Mutating an antibody against the NrdR ATP-cone domain

A helical tyrosine, flanked by alanines and valines, marks the site considered here on the ATP-cone domain of the transcriptional repressor NrdR from Dictyoglomus turgidum. All structures and binding effects are computed predictions, and experiments might show otherwise.

Target: IMVIKKDGRREPFDRNKLLAGLQRAVVKRNIDNEKLEAIIDEIITNIRKQGVSEITSKEIGKMVLEKLKDLDAVAYVRFASVYQEFSSLEE

Starting antibody Fv: VH: QVQLVQSGAEVKKPGASVKVSCKASGYTFTNHIIHWVRQAPGQGLEWVGWIFPFGGVTFYAQKFRGRVTMTRDTSISTAYMELSRLRSDDTAVYYCARELLIGGDPLDALDPWGRGTLVTVSS VL: QAVLTQPPSVSGAPGQRVTISCTGSSSNIGGGNGVHWYQQLPGTAPKLLIYENNKRPSGVPDRFSGSKSGTSASLAITGLQAEDEADYYCQSYDDSSDSLVFGGGTQLTVL

Predicted complex (target, then binder):
Amino acid sequence: IMVIKKDGRREPFDRNKLLAGLQRAVVKRNIDNEKLEAIIDEIITNIRKQGVSEITSKEIGKMVLEKLKDLDAVAYVRFASVYQEFSSLEE
Amino acid sequence: QVQLVQSGAEVKKPGASVKVSCKASGYTFTNHIIHWVRQAPGQGLEWVGWIFPFGGVTFYAQKFRGRVTMTRDTSISTAYMELSRLRSDDTAVYYCARELLIGGDPLDALDPWGRGTLVTVSS
Amino acid sequence: QAVLTQPPSVSGAPGQRVTISCTGSSSNIGGGNGVHWYQQLPGTAPKLLIYENNKRPSGVPDRFSGSKSGTSASLAITGLQAEDEADYYCQSYDDSSDSLVFGGGTQLTVL
């Protein structure tokens, strides 16, 4: 699966890059790494179910925010703040 | 110039609800958390909660959970706070305030503040 | 209930230096969370005076300064002026309650 970045570059999906972003969002939160890895696995599964060969970093970020919205409001805001800056700050 | 313009004063009876508005201008409304802070007459500042207009995510102080609802309308850059089952000790000036954001992290500092909305609850 | 402790009042003569203390705990100031200060002139909304312990927003004179050590913070005002007469509040984030927490406020009187 190829990720289309905001500047139009294509790169392979990088699980570790996404995990690092989630880890930064949950600093001082009571959320286990196992939970973060489960979130990433669900996102990968959902992308594969779409049957697409490419996906935008914006759409991946939206999928992460949907998982965080019900999990931890502070983590949601932390992830969204960085995500909005990189993704042209669209709602 | 960043501004938060609040709705006018309200007088309510115990048991009623009040909905206060806070219209933002001069910045990207969805980028910043909006906090609500109240101040009873002659008293200090008391945090009520926040809303993040991107996605409408909220977090409320424990004291107000079950009685407060924060919403927003991104099409008019406006945040709302509704407080239900009002009591006389809910009489206060209710402020909205914007959270600063530096380096991708919430800063938890508030700038600017609205002028406040006086809510008077009288029996 | 104020989570952060401030003296209820301080006073000073024009031109003097005054300090206002703000004492918290390991779950807020002592947990590495920043301390912010607000000035509230009579009949007005609070105004951000100091953020992130010691940074001044544009338009705030350099005679206002802040510091943080351990679980406590301090606001210093030098060259005290009559217009500095106001209430001052410290604020931080409390990790245990996921809440913003304020001091009880300090009334500054210029003699």

Antibody residues carry H: for the heavy chain or L: for the light chain, while target residues have no prefix. Numbering is sequential along each chain rather than following an antibody scheme.

At the start, H:Phe52, H:Phe54 and H:Val57 of CDR-H2 gather around Tyr76, while H:Ile33 and H:Trp50 meet Val77. The light chain engages Lys28 and Arg29 in a target loop. Each design is made from and compared with the template, the best design so far, and its mutations carry forward only if it becomes the new template.

Does H:F54R + L:N33D disrupt the antibody's association with the target?

Prediction: Yes, severely, and no reliable pose emerges. H:Phe54 normally rests against Leu65, Tyr76 and Glu91, whereas L:Asn33 only grazes Lys28. Replacing an aromatic ring with a charged group beside leucine and tyrosine seems the likelier cause, though the two mutations are not separated.

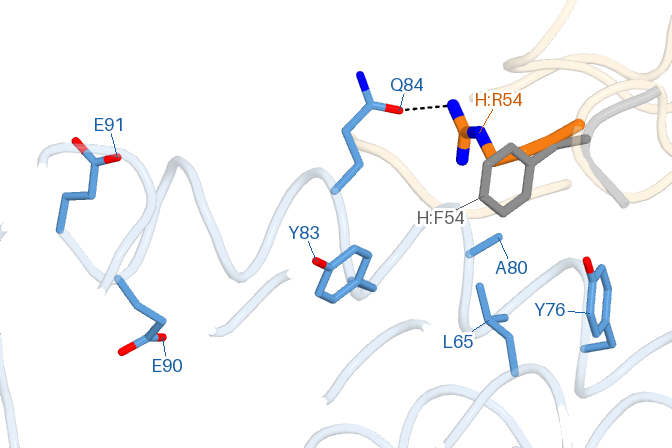
H:F54R near Leu65, Tyr76 and Glu91, with the old side chain gray, the new one orange and target residues blue. Each close-up shows one of several predicted models, with close polar atoms joined by dashes; the text follows the consensus of the predictions, so the two can differ.

What does H:N31D + H:I33M + L:D98S do to binding?

Prediction: It weakens binding greatly, leaving the antibody's placement uncertain. In the template, H:Asn31 brushes Gln84, H:Ile33 lies against Val77 and L:Asp98 forms a salt bridge with Arg29. Serine cannot supply that charge, and flexible methionine may fit Val77 less snugly than branched isoleucine.

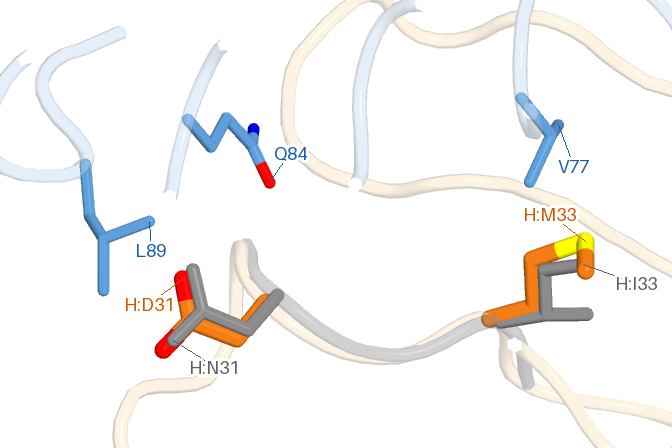
H:N31D + H:I33M laid onto the template's pose, near Val77 and Gln84.

In short, what is the expected effect of H:F52M + H:F54V + L:D98S?

Prediction: Binding is expected to diminish sharply, with no dependable complex. Two rings disappear from around Tyr76, including that of H:Phe52, which also covers Val77 and Ala80. Arg29 loses its acidic partner too, and any of these losses could contribute.

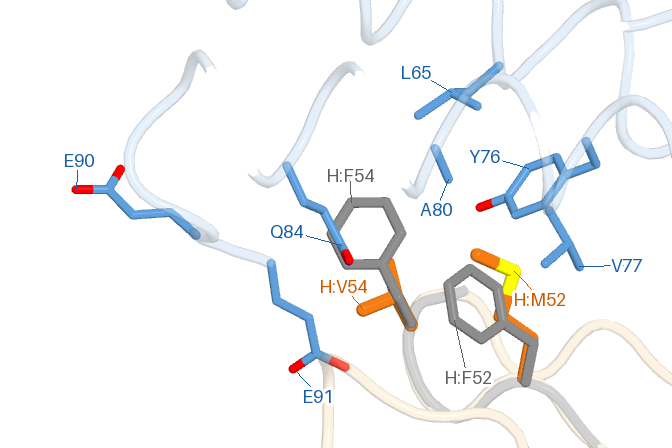
H:F52M + H:F54V overlaid on the template's pose, beside Leu65, Tyr76 and Val77.

Does H:P53N + H:G55Y + H:V57I disrupt association?

Prediction: Yes, badly, and the new contacts cannot be established. H:Gly55 hydrogen-bonds to Lys69 through its backbone, and H:Val57 nestles against Lys69, Ala73 and Tyr76. H:Pro53 has no lasting contact, but replacing both a rigid proline and a flexible glycine may reshape the loop.

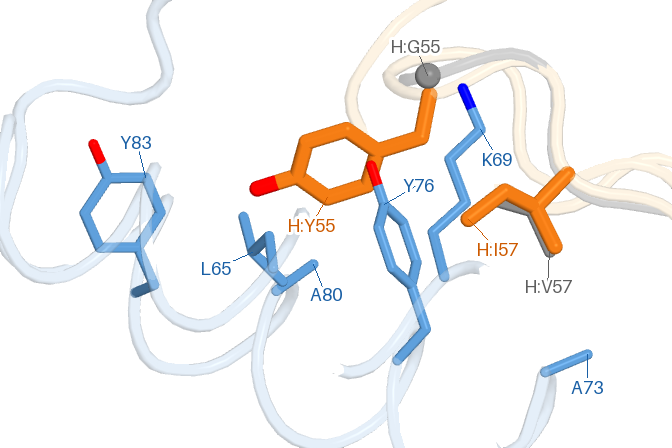
H:G55Y + H:V57I laid onto the template's pose, near Lys69, Ala73 and Tyr76.

What does H:N31V + H:F52I + L:Y93L do to binding?

Prediction: It makes binding much weaker, without a trustworthy pose. H:Asn31 only skims Gln84, as L:Tyr93 does Arg29 and Val74. Suspicion therefore falls on H:F52I, since isoleucine lacks the broad face that phenylalanine offers Tyr76, Val77 and Ala80.

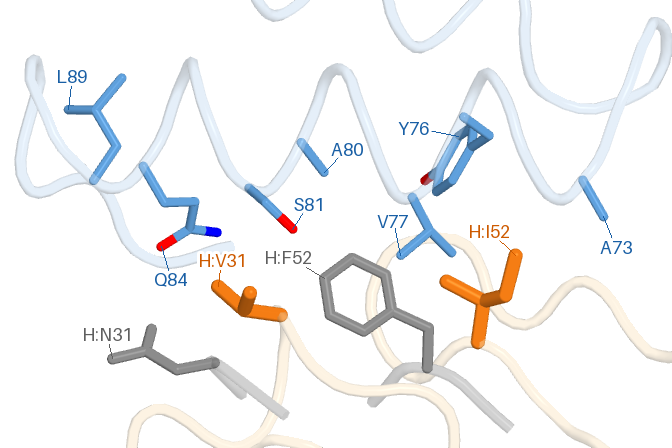
H:F52I + H:N31V with Tyr76, Val77, Ala80 and Gln84.

Briefly, what effect should H:T30R + H:V57E have?

Prediction: Binding should fall steeply, and the complex is poorly defined. H:Thr30 has only glancing contact with Gln84 and Glu91, while H:Val57 is well engaged. Glutamate might seem a partner for Lys69, but burying its charge against Ala73 and Tyr76 could cost more than that pairing returns.

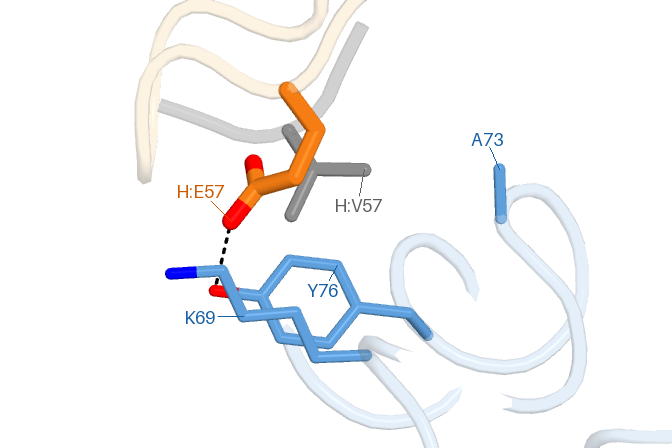
H:V57E beside Lys69, Ala73 and Tyr76.

Does H:P53Y + H:V57I disrupt association?

Prediction: Yes, strongly, with no settled pose. Isoleucine adds just one carbon where H:Val57 meets Lys69, Ala73 and Tyr76. Crowding there is possible, as is a change in loop shape without H:Pro53. Both designs containing H:V57I also remove the proline, so the explanations remain entangled.

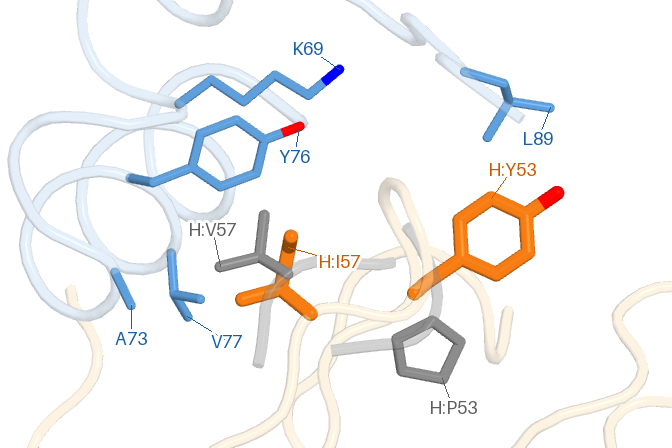
H:V57I + H:P53Y near Lys69, Ala73 and Tyr76.

What does H:W50Q + H:G55W + L:G31Q do to binding?

Prediction: It weakens binding drastically, and no clear arrangement results. Polar glutamine probably replaces tryptophan poorly over Ala73 and Val77. New side chains at H:Gly55 and L:Gly31 may also disturb their backbone hydrogen bonds to Lys69 and Lys28, respectively.

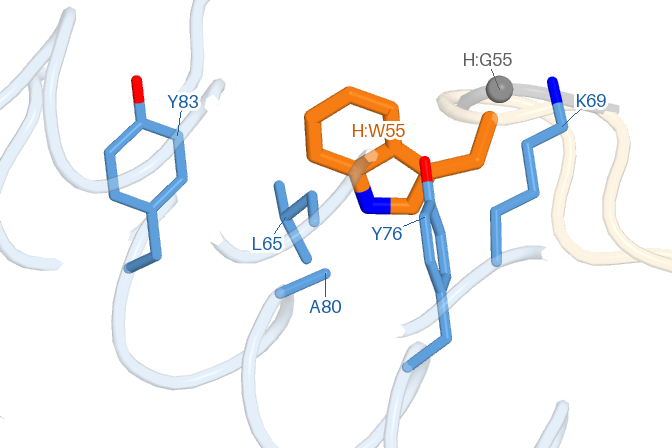
H:G55W overlaid on the template's pose, near Leu65, Lys69 and Tyr76.

What is the expected effect of H:I33Y?

Prediction: Binding is expected to drop greatly. This mutation alone leaves the antibody without a reliable placement. Isoleucine sits against Val77, and the longer, rigid tyrosine probably cannot fit the same space.

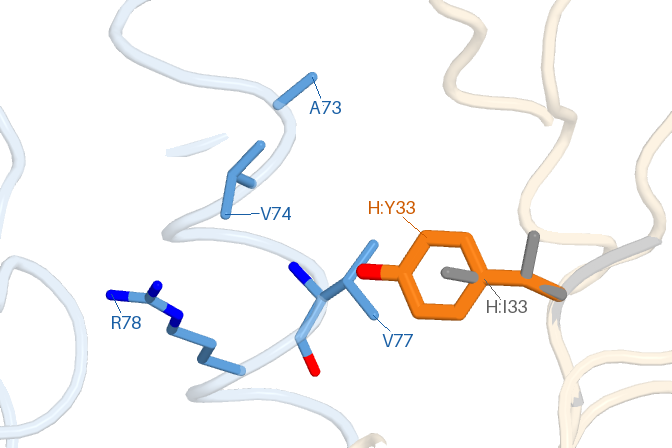
H:I33Y laid onto the template's pose, beside Val74, Val77 and Arg78.

Does H:F54N + L:G31Y disrupt association?

Prediction: Yes, severely, and the pose becomes uncertain. Small, polar asparagine is unlikely to cover Leu65 and Tyr76 as H:Phe54 does. Tyrosine in place of L:Gly31 may additionally strain the backbone that bonds to Lys28.

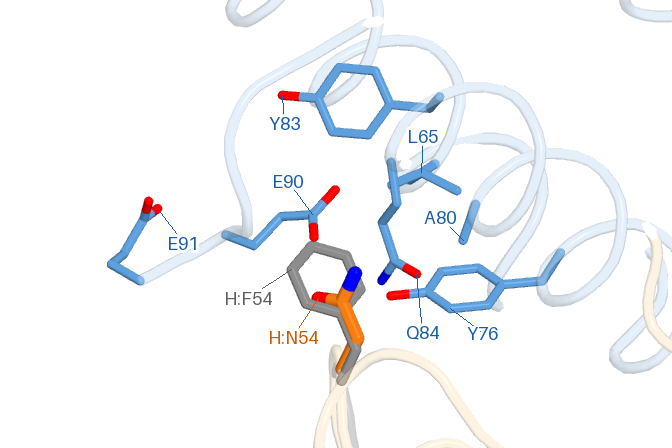
H:F54N with Leu65, Tyr76 and Ala80.

What does H:N31I + H:F52I do to binding?

Prediction: It weakens binding greatly, yielding no convincing complex. H:Asn31 has little contact with Gln84 to lose, so the missing ring over Tyr76, Val77 and Ala80 is again the likelier cause, although H:F52I is not tested alone.

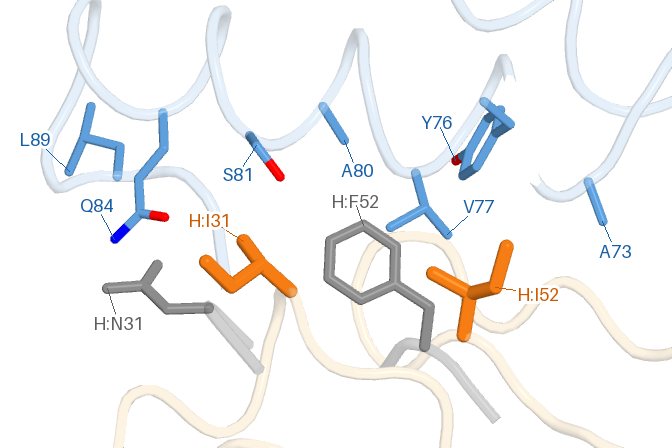
H:F52I + H:N31I near Tyr76, Val77, Ala80 and Gln84.

Briefly, please, how should H:L101T + H:P106L affect binding?

Prediction: It should enhance binding, and this design becomes the template. In CDR-H3, H:Pro106 scarcely reaches Val77, whereas leucine settles against both Val77 and Arg78. Its longer nonpolar side chain plausibly explains the gain. Neither H:Leu101 nor H:Thr101 touches the target consistently, though an indirect contribution is possible.

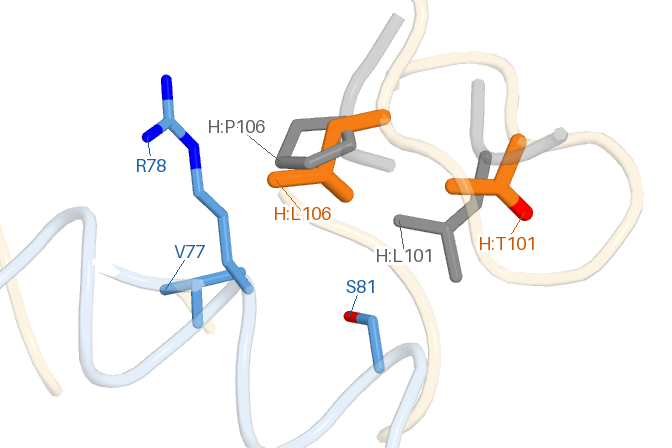
H:P106L + H:L101T with Val77, Arg78 and Ser81.

Does H:G104N disrupt association?

Prediction: No, association is essentially unaffected, and the template keeps glycine. H:Gly104 brushes Ser81 and Val82, while asparagine leans on Ser81 and hydrogen-bonds to its backbone. The added contact brings no clear benefit, perhaps because the amide gives up bonds to water in exchange.

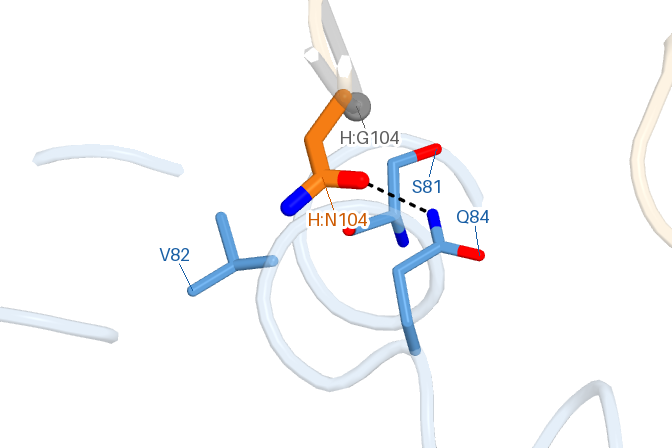
H:G104N beside Ser81, Val82 and Gln84.

What does H:G55Y + L:D95Y do to binding?

Prediction: It weakens binding sharply, with no dependable pose. L:Asp95 lies against Lys28 and forms a salt bridge that neutral tyrosine cannot reproduce. As with the other aromatic replacements of H:Gly55, the backbone bond to Lys69 may suffer too.

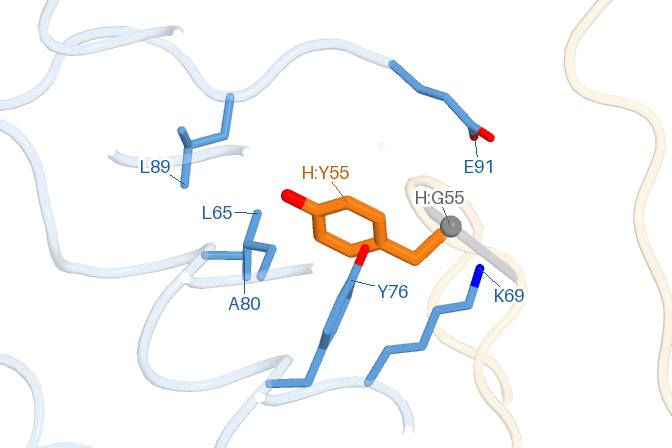
H:G55Y overlaid on the template's pose, near Leu65, Lys69 and Tyr76.

In short, what is the expected effect of H:G104Y + H:L106Y?

Prediction: Binding is expected to diminish. H:Tyr104 reaches Glu85, where glycine only skims Ser81 and Val82. H:Tyr106 retains leucine's contact with Val77 but not with Arg78, suggesting that the extra bulk fits this surface less well.

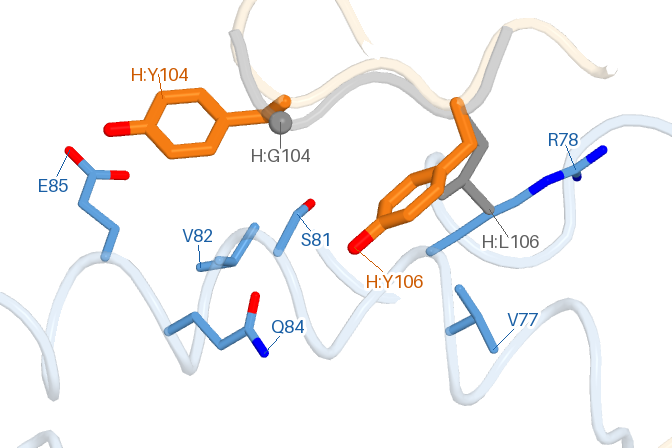
H:G104Y + H:L106Y with Val77, Arg78 and Glu85.

Does H:N31R disrupt association?

Prediction: No, association is promoted, and the mutation joins the template. By this stage H:Asn31 has no persistent contact, but the longer arginine lies against Ser88 and hydrogen-bonds to it. H:Phe54 also gains a backbone hydrogen bond to Tyr76, so part of the benefit may come from a subtle reseating of the interface.

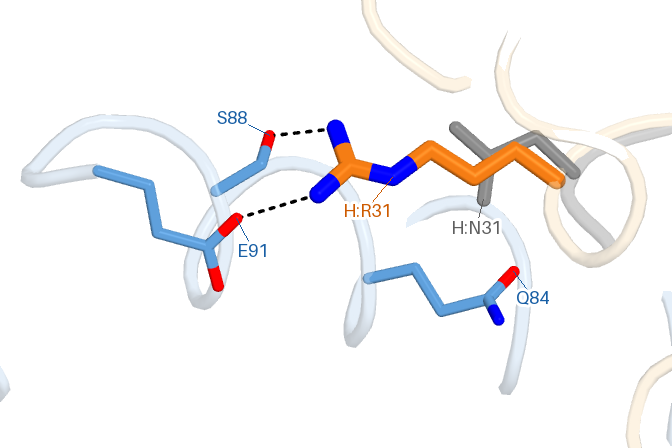
H:N31R near Gln84, Ser88 and Glu91.

What does H:T101Y + H:G103R + L:L100V do to binding?

Prediction: It strengthens binding, and all three mutations are kept. H:Gly103 hardly meets Glu85, whereas arginine forms a salt bridge with it. The other two positions lack steady contacts before and after. Elsewhere, H:Phe54 gains contact with Ala80 and H:Leu106 loses Arg78. The charge pair is the likeliest source of the improvement, but it is not isolated.

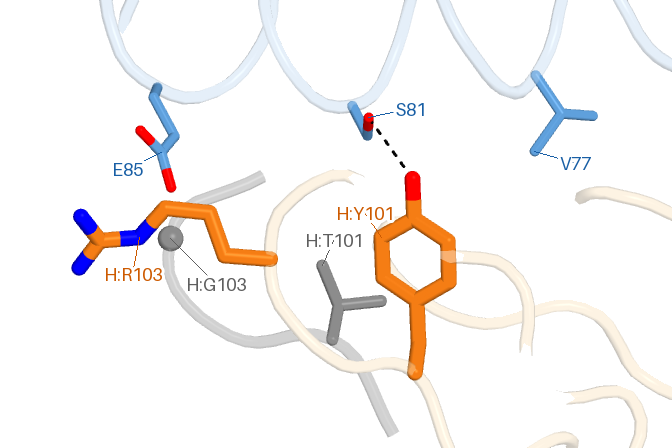
H:G103R + H:T101Y with Val77, Ser81 and Glu85.

The best design overall carries H:N31R + H:L101Y + H:G103R + H:P106L + L:L100V. It is predicted to bind far better than the starting antibody, with a confidently modelled interface.

Final design: VH: QVQLVQSGAEVKKPGASVKVSCKASGYTFTRHIIHWVRQAPGQGLEWVGWIFPFGGVTFYAQKFRGRVTMTRDTSISTAYMELSRLRSDDTAVYYCARELYIRGDLLDALDPWGRGTLVTVSS VL: QAVLTQPPSVSGAPGQRVTISCTGSSSNIGGGNGVHWYQQLPGTAPKLLIYENNKRPSGVPDRFSGSKSGTSASLAITGLQAEDEADYYCQSYDDSSDSVVFGGGTQLTVL

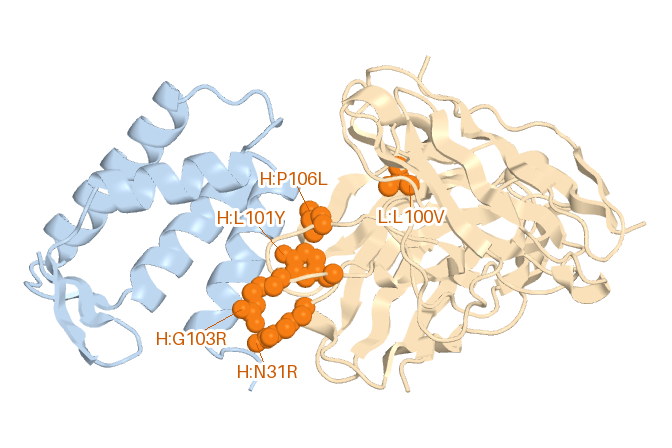
The final complex, with the target pale blue, the antibody pale orange and side chains that differ from the start as orange spheres.

What does this target want from a binder?

The predictions favor a closely fitted nonpolar core over Leu65, Ala73, Tyr76, Val77 and Ala80. Aromatic H:Trp50, H:Phe52 and H:Phe54 supply it, together with compact, branched H:Ile33 and H:Val57. Around that core, H:Gly55 and L:Gly31 offer backbone hydrogen bonds to Lys69 and Lys28, and acidic L:Asp95 and L:Asp98 pair with Lys28 and Arg29.

The modelled gains come at positions with little initial contact. H:Arg31 helps on its own, although in the final model it rests on Gln84 rather than Ser88, and the H:Thr30 backbone also bonds to Gln84. Positively charged H:Arg103 opposite Glu85 and aliphatic H:Leu106 each arrive in improved designs, though the leucine is not among the final model's main contacts.

The predictions argue against tyrosine in place of H:Ile33. Less directly, since these mutations come in combinations, they disfavor removing the core rings or light-chain aspartates, putting charge into the core, replacing H:Pro53, and enlarging the two hydrogen-bonding glycines.